# Design review: an antibody Fv against a putative Bacillota transcriptional regulator

The starting design is an antibody Fv that sits mainly against a helix near the N-terminus of its target, a putative transcriptional regulator from Bacillota.

Target sequence: MTRHKRERFKQLRRAYGTQDKVGAAVGVTGTMIRYIENGNATPSGKLMLKLSFLFDTPVNELFPDVEMEAQSEAVLDALR

Starting design: VH: EVQLVESGGGVVQPGRSLRLSCAASGFTFRNNMMHWVRQAPGKGPEWVAVIAPRRGISHSADSVKGRFTISRDNSFNTLYLQMNSLGPEDTAVYYCARLVESSGSGYPDEDRGFWGQGTLVTVSS VL: QSVLTQPPSVSGAPGQRVTISCTGSSSNIGAGEDVHWYQQLPGRAPKLLIFDDNKRPSGVPDRFSGSKSGTSASLAITGLQTEDEAYYYCQSFDQSINSYVFGGGTKVTVL

Modelled complex:
């Protein structure tokens, strides 16, 4: 089963408008929004917060893959 | 049991306005993207509009943009469609729907693709 | 004009296999967008039959199956039964117009 890592992001982006429109709202290209929503790029912390504000949605809902990766790294760090 | 019950359809003259309502029950309405989809007689469905769980984020098909406005009231589990400047091309059964959008995200709700019974809007000159 | 193209009708005898094509473009199915299928009995609202290309909701028999390749998708019905006589619609998303898109529908007739 293939899972879409950032499905909530994609849903909210579709409801907001085109990738170009979202990009303009947060100061990046529509191509960058395409990469972000498809999981091919991880935005900077500041850009994550801009997107969270734009979509009025918590970062962990928009980027569940990033949350999972951060939790795994914290566990490994604690074991060292 | 998921239920979506549309109301507000009827016969109107071209150029007039109509407001559709959809009462939702059996699921957590405020957490779901909601849609209006219409189906003209003898034709396939046509997507009309979507609204996010938060009222400020919505999008409509080009065919109705500027004339139709989707909205919701999460306190009363109700979805709305305000239809202005109606023409004969808007004649259809209008369905309140929860389309499949997040089934691939690992959420287990296979009932996300649910449509009401529809309300008929006839624009007649 | 529907963005997704389906044959207007297909037919088969009871027990046979029928397939319904859903042809899109590089801006929808060809861009990797999921395909969903609905069954519409006369006088009824469409009901979800297949989601995410090939998954069945609870209560849908395994004789219904979906697939996707390139810019097209296909619904297969094996072991055709008289109650399968209905209209079938595919649905996807088109990136170029930022819209949910449907096929024009296929009438399945059981001979």
């Amino acid at each position: 089963m293939t899972r879409h890592k950032r499905e909530r992001f994609k849903q909210l982006r579709r409801a907001y408008g085109t990738q170009d429109k979202v990009g303009a709202a947060v100061g990046v290209t529509g191509t960058m929004i395409r990469y972000i929503e498809n999981g091919n790029a991880t935005p900077s912390g500041k850009l994550m917060l801009k997107l969270s504000f734009l979509f009025d949605t918590p970062v962990n809902e928009l980027f569940p893959d990033v949350e999972m990766e951060a939790q795994s790294e914290a566990v490994l760090d604690a074991l060292r | 049991e998921v239920q979506l019950v549309e109301s507000g359809g009827g016969v109107v003259q071209p150029g007039r306005s109509l407001r559709l309502s959809c009462a939702a029950s059996g699921f957590t309405f405020r957490n779901n993207m909601m849609h209006w989809v219409r189906q003209a007689p003898g034709k396939g469905p046509e997507w009309v509009a979507v609204i996010a769980p938060r009222r400020g984020i919505s999008h409509s098909a080009d065919s109705v943009k500027g004339r139709f406005t989707i909205s919701r009231d999460n306190s009363f589990n109700t979805l709305y469609l305000q239809m202005n400047s109606l023409g004969p091309e808007d004649t259809a059964v209008y369905y309140c729907a929860r389309l499949v959008e997040s089934s691939g995200s690992g959420y287990p709700d296979e009932d996300r693709g649910f449509w009401g019974q529809g309300t008929l809007v006839t624009v007649s000159s | 004009q529907s963005v997704l193209t389906q044959p207007p009708s297909v037919s088969g005898a009871p027990g046979q296999r029928v397939t319904i094509s859903c042809t899109g473009s590089s801006s929808n199915i060809g861009a990797g967008e999921d395909v969903h299928w609905y069954q519409q009995l006369p006088g009824r609202a469409p009901k979800l039959l297949i989601f995410d290309d090939n998954k069945r909701p609870s209560g849908v028999p395994d004789r219904f199956s979906g697939s996707k390749s390139g810019t097209s998708a296909s619904l297969a019905i094996t072991g055709l039964q008289t109650e399968d006589e209905a209209y079938y619609y595919c649905q996807s998303f088109d990136q170029s117009i930022n819209s949910y898109v449907f096929g024009g529908g296929t009438k399945v007739t059981v001979l």

All structures and effects come from a structure prediction model, and no binding has been measured. Numbering runs sequentially along each chain. Binder residues are labelled VH or VL, and unlabelled residues belong to the target.

VH M33 and VH E101 rest against Q11, while VH V50, VH I57 and VH H59 surround A15. The VH N31 backbone hydrogen-bonds to R8, and VH R54 pairs with D56. VL E33 and VL F93 hold R14, and VL N98 reaches R13, R14 and T18.

## 1. VH A52→R

VH A52, in CDR-H2, only grazes L12. With arginine, predicted binding is greatly reduced, and the mutant cannot be placed reliably. There is probably too little room for a long, charged side chain.

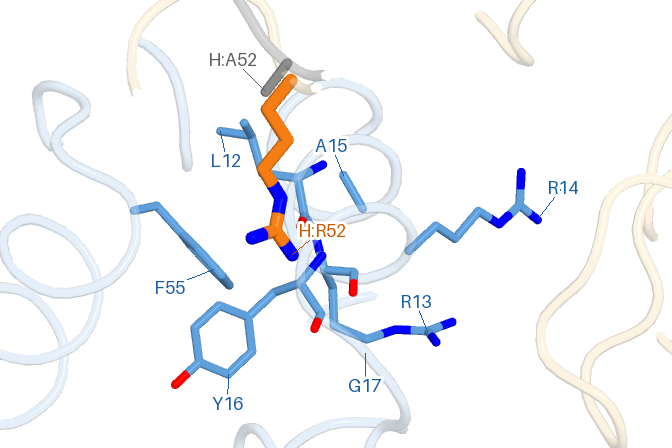
VH A52→R overlaid on the parent pose, with the old side chain gray, the new one orange and target residues, including L12, A15 and F55, blue. The close-ups each come from a single predicted structure, whose polar contacts are dashed; the text follows the consensus of the predictions, so the two can differ.

## 2. VH S105→Y and VL F93→I

VH S105 brushes H4 and E7 from CDR-H3, and VL F93 lies against R14 from CDR-L3. The pair gives a large predicted loss. No dependable pose emerges, so the contacts cannot show which replacement is responsible.

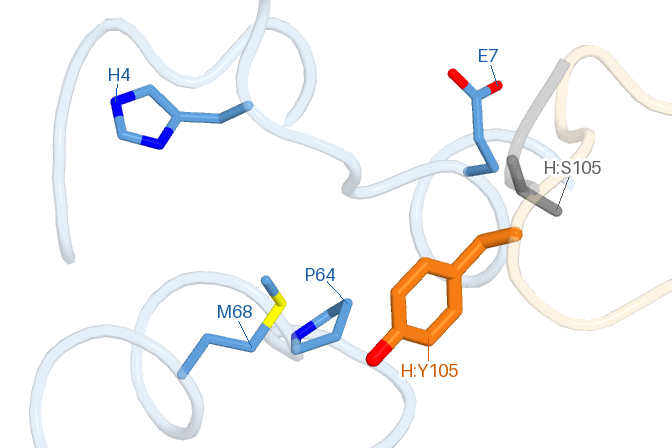
VH S105→Y with target H4, E7, P64 and M68.

## 3. VH A52→F and VH S105→T

Both original residues make faint contacts, VH A52 with L12 and VH S105 with H4 and E7. The modelled interface deteriorates sharply, and the pose is uncertain. Crowding at VH 52 would fit mutant 1, although the threonine may contribute.

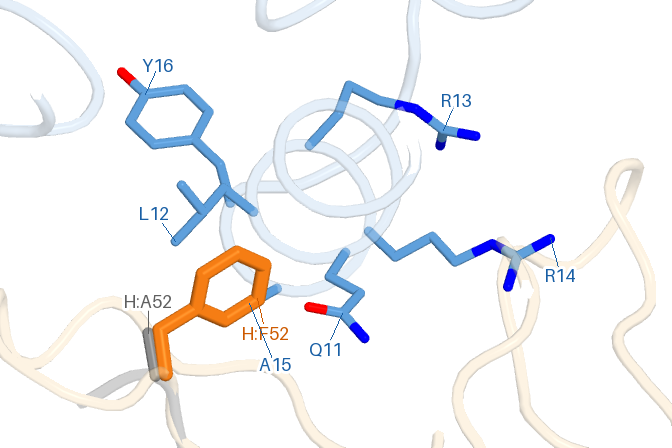
VH A52→F overlaid on the parent pose, beside target Q11 through Y16.

## 4. VL D34→S

VL D34, in CDR-L1, just reaches H4. Predicted binding is essentially unchanged, and the parent sequence stays. Serine makes no lasting contact, suggesting that the aspartate contributes little.

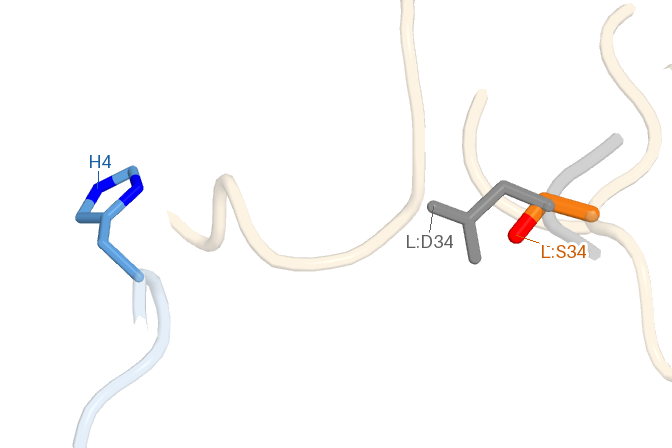
VL D34→S with target H4.

## 5. VH S102→L and VL F93→W

VH S102 skims E7 and Q11, while VL F93 supports R14. Enlarging both is predicted to weaken binding. Added bulk may disturb the fit, but without a trustworthy pose the cause remains open.

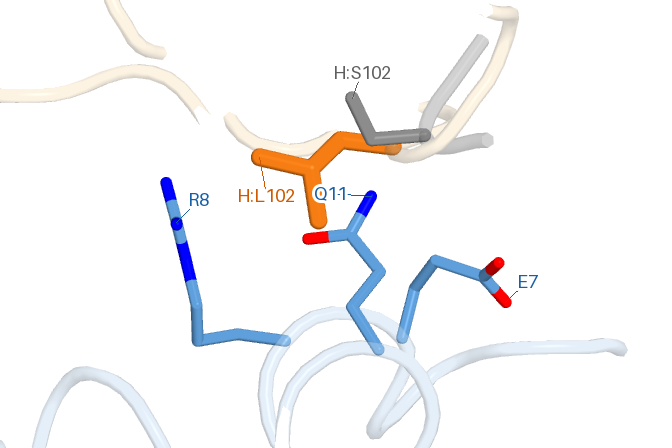
VH S102→L with target E7, R8 and Q11.

## 6. VH R54→L and VH E101→F

VH R54 forms a salt bridge with D56 and hydrogen-bonds to its backbone; VH E101 touches Q11. The result is a predicted loss, with no reliable placement. Leucine cannot make those polar bonds, though its effect is inseparable from the phenylalanine's.

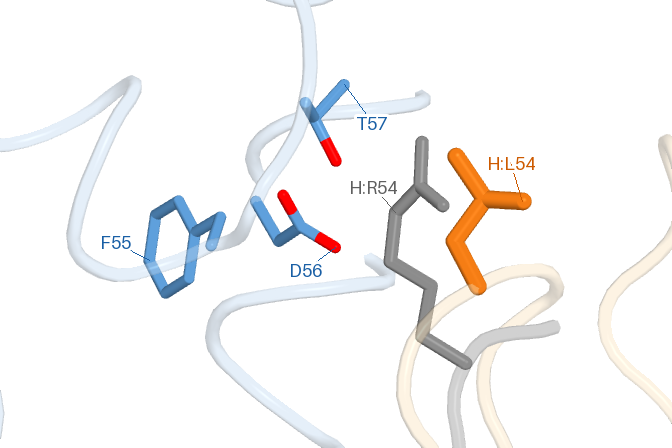
VH R54→L with target F55, D56 and T57.

## 7. VH M33→F

VH M33, in CDR-H1, leans on Q11. Predicted binding is improved, and this mutant becomes the parent sequence. The ring covers R8, Q11, L12 and A15, and VH S58 gains a backbone hydrogen bond with A15. These gains may outweigh losing the VH N31 bond to R8.

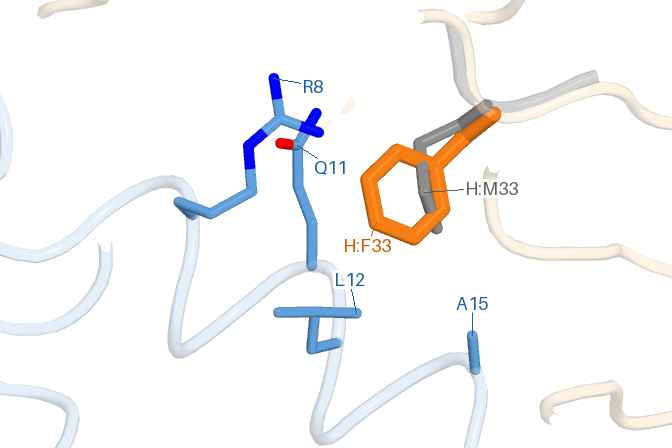
VH M33→F with target R8, Q11, L12 and A15.

## 8. VH H59→R and VL Q95→E

VH H59 meets A15 through packing and a backbone hydrogen bond, whereas VL Q95 has no stable partner. The modelled interface improves, and both replacements are kept.

VH R59 hydrogen-bonds to the R14 backbone, and VL E95 forms salt bridges with R13 and R14. Matching this basic patch plausibly offsets the nearby negative charge of E37 and the loss of the VH S58 bond, but neither replacement is tested alone.

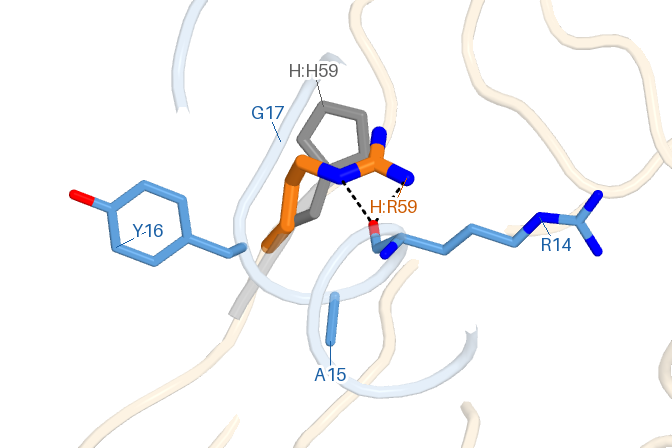
VH H59→R with target R14, A15, Y16 and G17.

## 9. VH F33→V

VH F33 spans R8, Q11, L12 and A15. Valine brings a predicted gain and is carried forward. It contacts only Q11, but VH P53 now meets L12, VH R54 pairs with D56, and VH R55 hydrogen-bonds to the backbone of target F53. A compact residue may let CDR-H2 settle better than either the ring or flexible methionine allows.

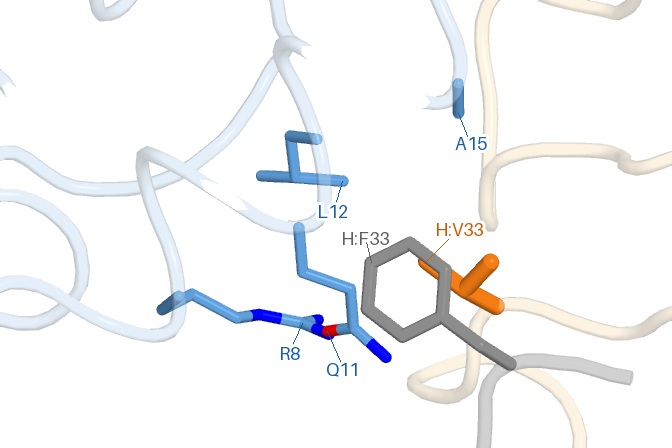
VH F33→V with target R8, Q11, L12 and A15.

## 10. VH S102→N

VH S102 now lightly contacts H4 and E7. The prediction hardly moves, so serine stays. Asparagine finds no consistent partner, as might be expected at the interface edge.

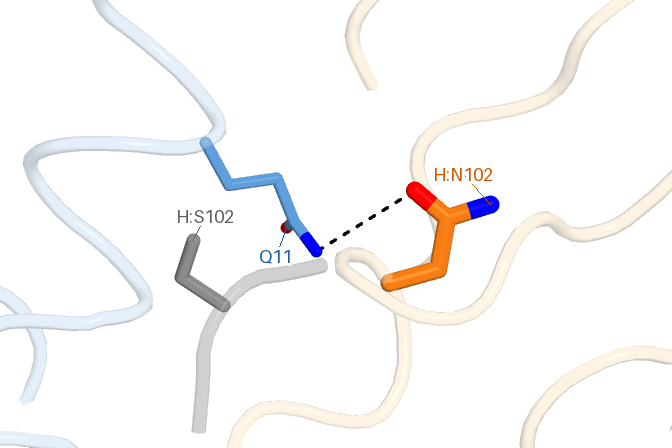
VH S102→N near target Q11, with the parent overlaid on the mutant pose.

## 11. VH R54→G, VH S58→R and VL Y100→W

VH R54 bonds to D56 but lies near the like-charged R8. VH S58 grazes A15, and VL Y100 brushes Q11, R14 and A15. The combination is predicted to strengthen binding and becomes the parent sequence.

VL W100 presses against R14, while VH G54 and VH R58 make only marginal contacts. VH R55 gains a backbone hydrogen bond to D56, and VH P53 leaves L12. Better cover of R14 and less repulsion from R8 are both plausible, but their shares are unknown.

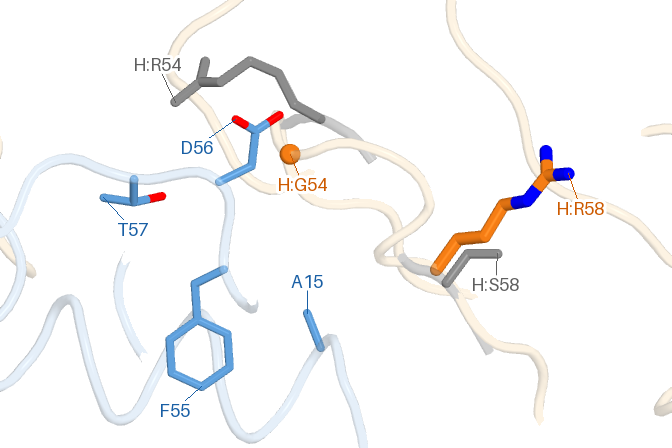
VH R54→G and VH S58→R with target A15, F55, D56 and T57.

## 12. VL F93→G

The VL F93 ring lies against R14. Removing it reduces predicted binding. Glycine scarcely reaches R14, VH R55 loses its backbone bond to D56, and VL D34 approaches the like-charged E7. New bonds from VH R59 to A15 and VL E33 to K10 apparently cannot make up for aromatic packing against arginine.

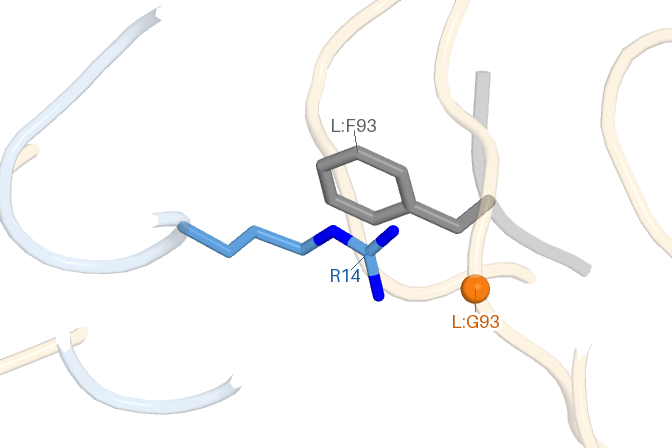
VL F93→G with target R14.

## 13. VH I57→V

VH I57 nestles against A15, Y16 and F55. Predicted binding stays about level, and isoleucine is retained. Valine keeps the same partners, while VH R59 gains contact with A15 and VL D52 pairs with R3. This hydrophobic patch seems to accept either branched side chain.

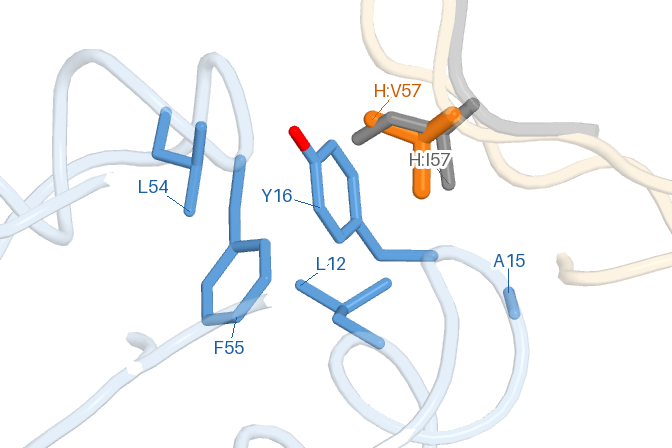
VH I57→V with target L12, A15, Y16, L54 and F55.

## 14. VH A52→H and VL F93→L

VH A52 sits just within reach of L12 and A15, and VL F93 flanks R14. A large predicted loss follows, leaving the pose unresolved. Crowding at VH 52 and removal of the VL ring could both contribute.

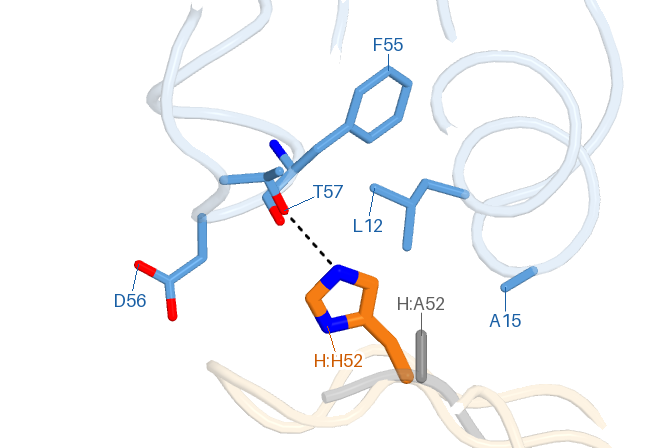
VH A52→H with target L12, A15, F55, D56 and T57.

## 15. VH V33→F and VH R58→S

VH V33 contacts Q11, and VH R58 skims A15. With these earlier residues restored, the modelled interface deteriorates. The ring regains its broad contacts and VL N98 bonds to R13, but the backbone bonds from VH N31 to R8 and VH R55 to D56 disappear. Mutant 9 points to the ring as the likelier cause.

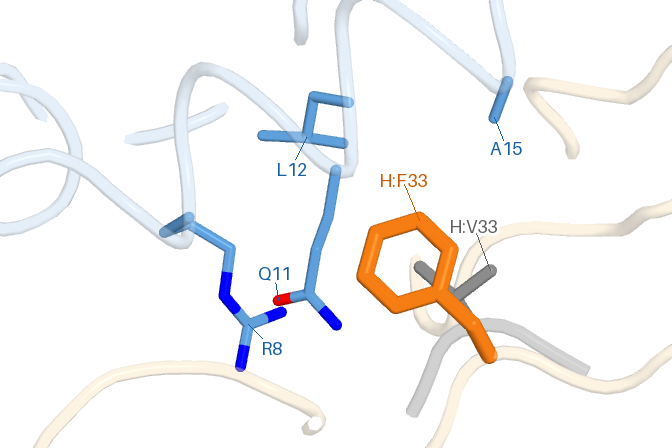
VH V33→F with target R8, Q11, L12 and A15.

## 16. VL N98→Y

VL N98, in CDR-L3, rests on T18. Tyrosine is predicted to weaken binding severely. It still touches T18, but VL E95 loses its salt bridges and VH R55 its backbone bond to D56. The larger residue probably shifts the loop away from the basic patch.

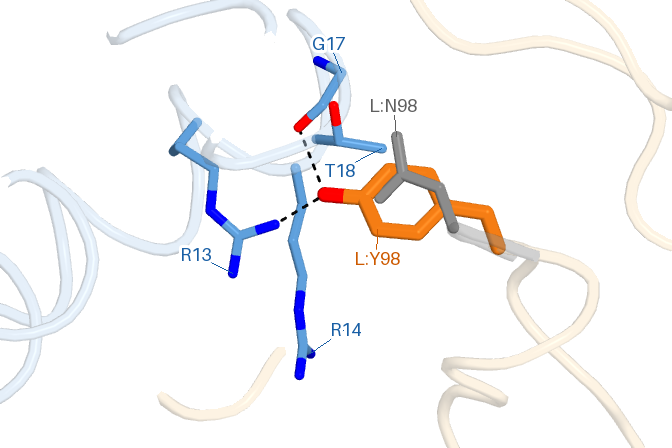
VL N98→Y with target R13, R14, G17 and T18.

## 17. VH N31→V, VH V50→L and VL E95→D

VH N31 bonds to R8 through its backbone, VH V50 touches A15, and VL E95 bridges R13 and R14. Predicted binding is sharply reduced.

Both VH positions keep their contacts, but VL D95 forms no salt bridge, and VH R55 loses its backbone bond to D56. New hydrogen bonds from VH R59 and VL N98 do not compensate. Aspartate may be too short, although the VH replacements could also matter.

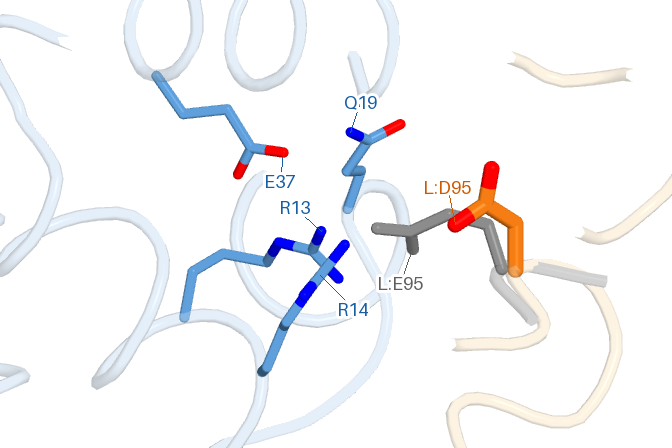
VL E95→D with target R13, R14, Q19 and E37.

## 18. VH V33→I

VH V33 sits against Q11. Isoleucine leaves predicted binding much the same and is not adopted. It also reaches L12, suggesting room for slightly more bulk without clear benefit.

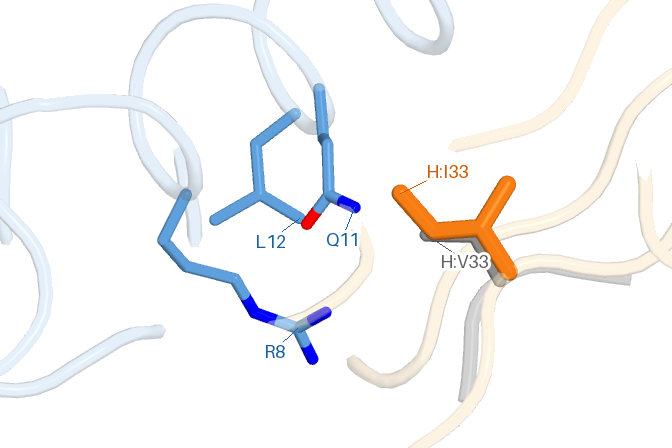
VH V33→I with target R8, Q11 and L12.

## The final design and what the target favors

Mutant 11 is the best overall, with a confidently modelled interface and a large predicted gain over the start. It carries VH M33→V, VH R54→G, VH S58→R, VH H59→R, VL Q95→E and VL Y100→W.

Final design: VH: EVQLVESGGGVVQPGRSLRLSCAASGFTFRNNVMHWVRQAPGKGPEWVAVIAPGRGIRRSADSVKGRFTISRDNSFNTLYLQMNSLGPEDTAVYYCARLVESSGSGYPDEDRGFWGQGTLVTVSS VL: QSVLTQPPSVSGAPGQRVTISCTGSSSNIGAGEDVHWYQQLPGRAPKLLIFDDNKRPSGVPDRFSGSKSGTSASLAITGLQTEDEAYYYCQSFDESINSWVFGGGTKVTVL

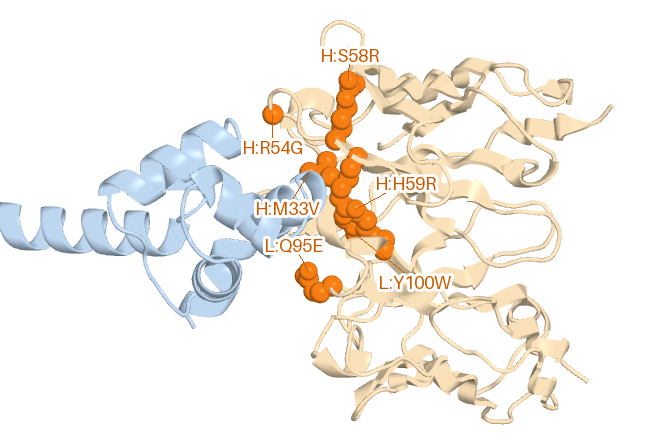
The final complex, with the target pale blue, the binder pale orange and side chains that differ from the start as orange spheres.

The predictions favor surrounding R14 with acidic and aromatic residues. VL E33 and VL E95 supply the charge, with the latter also reaching R13. VL F93 and VL W100 supply the rings, and VH R59 bonds to the R14 backbone.

Along the helix, they favor modest hydrophobic side chains: valine or isoleucine at VH 33 against Q11 and at VH 57 against A15, Y16 and F55, with VH V50 beside A15. VH R55 at D56 and the VH N31 backbone at R8 add polar anchors.

The predictions argue against enlarging VH A52, removing the VL F93 ring or placing tyrosine at VL 98. Shortening VL E95 also looks unfavorable, though that evidence comes only from a combined mutant.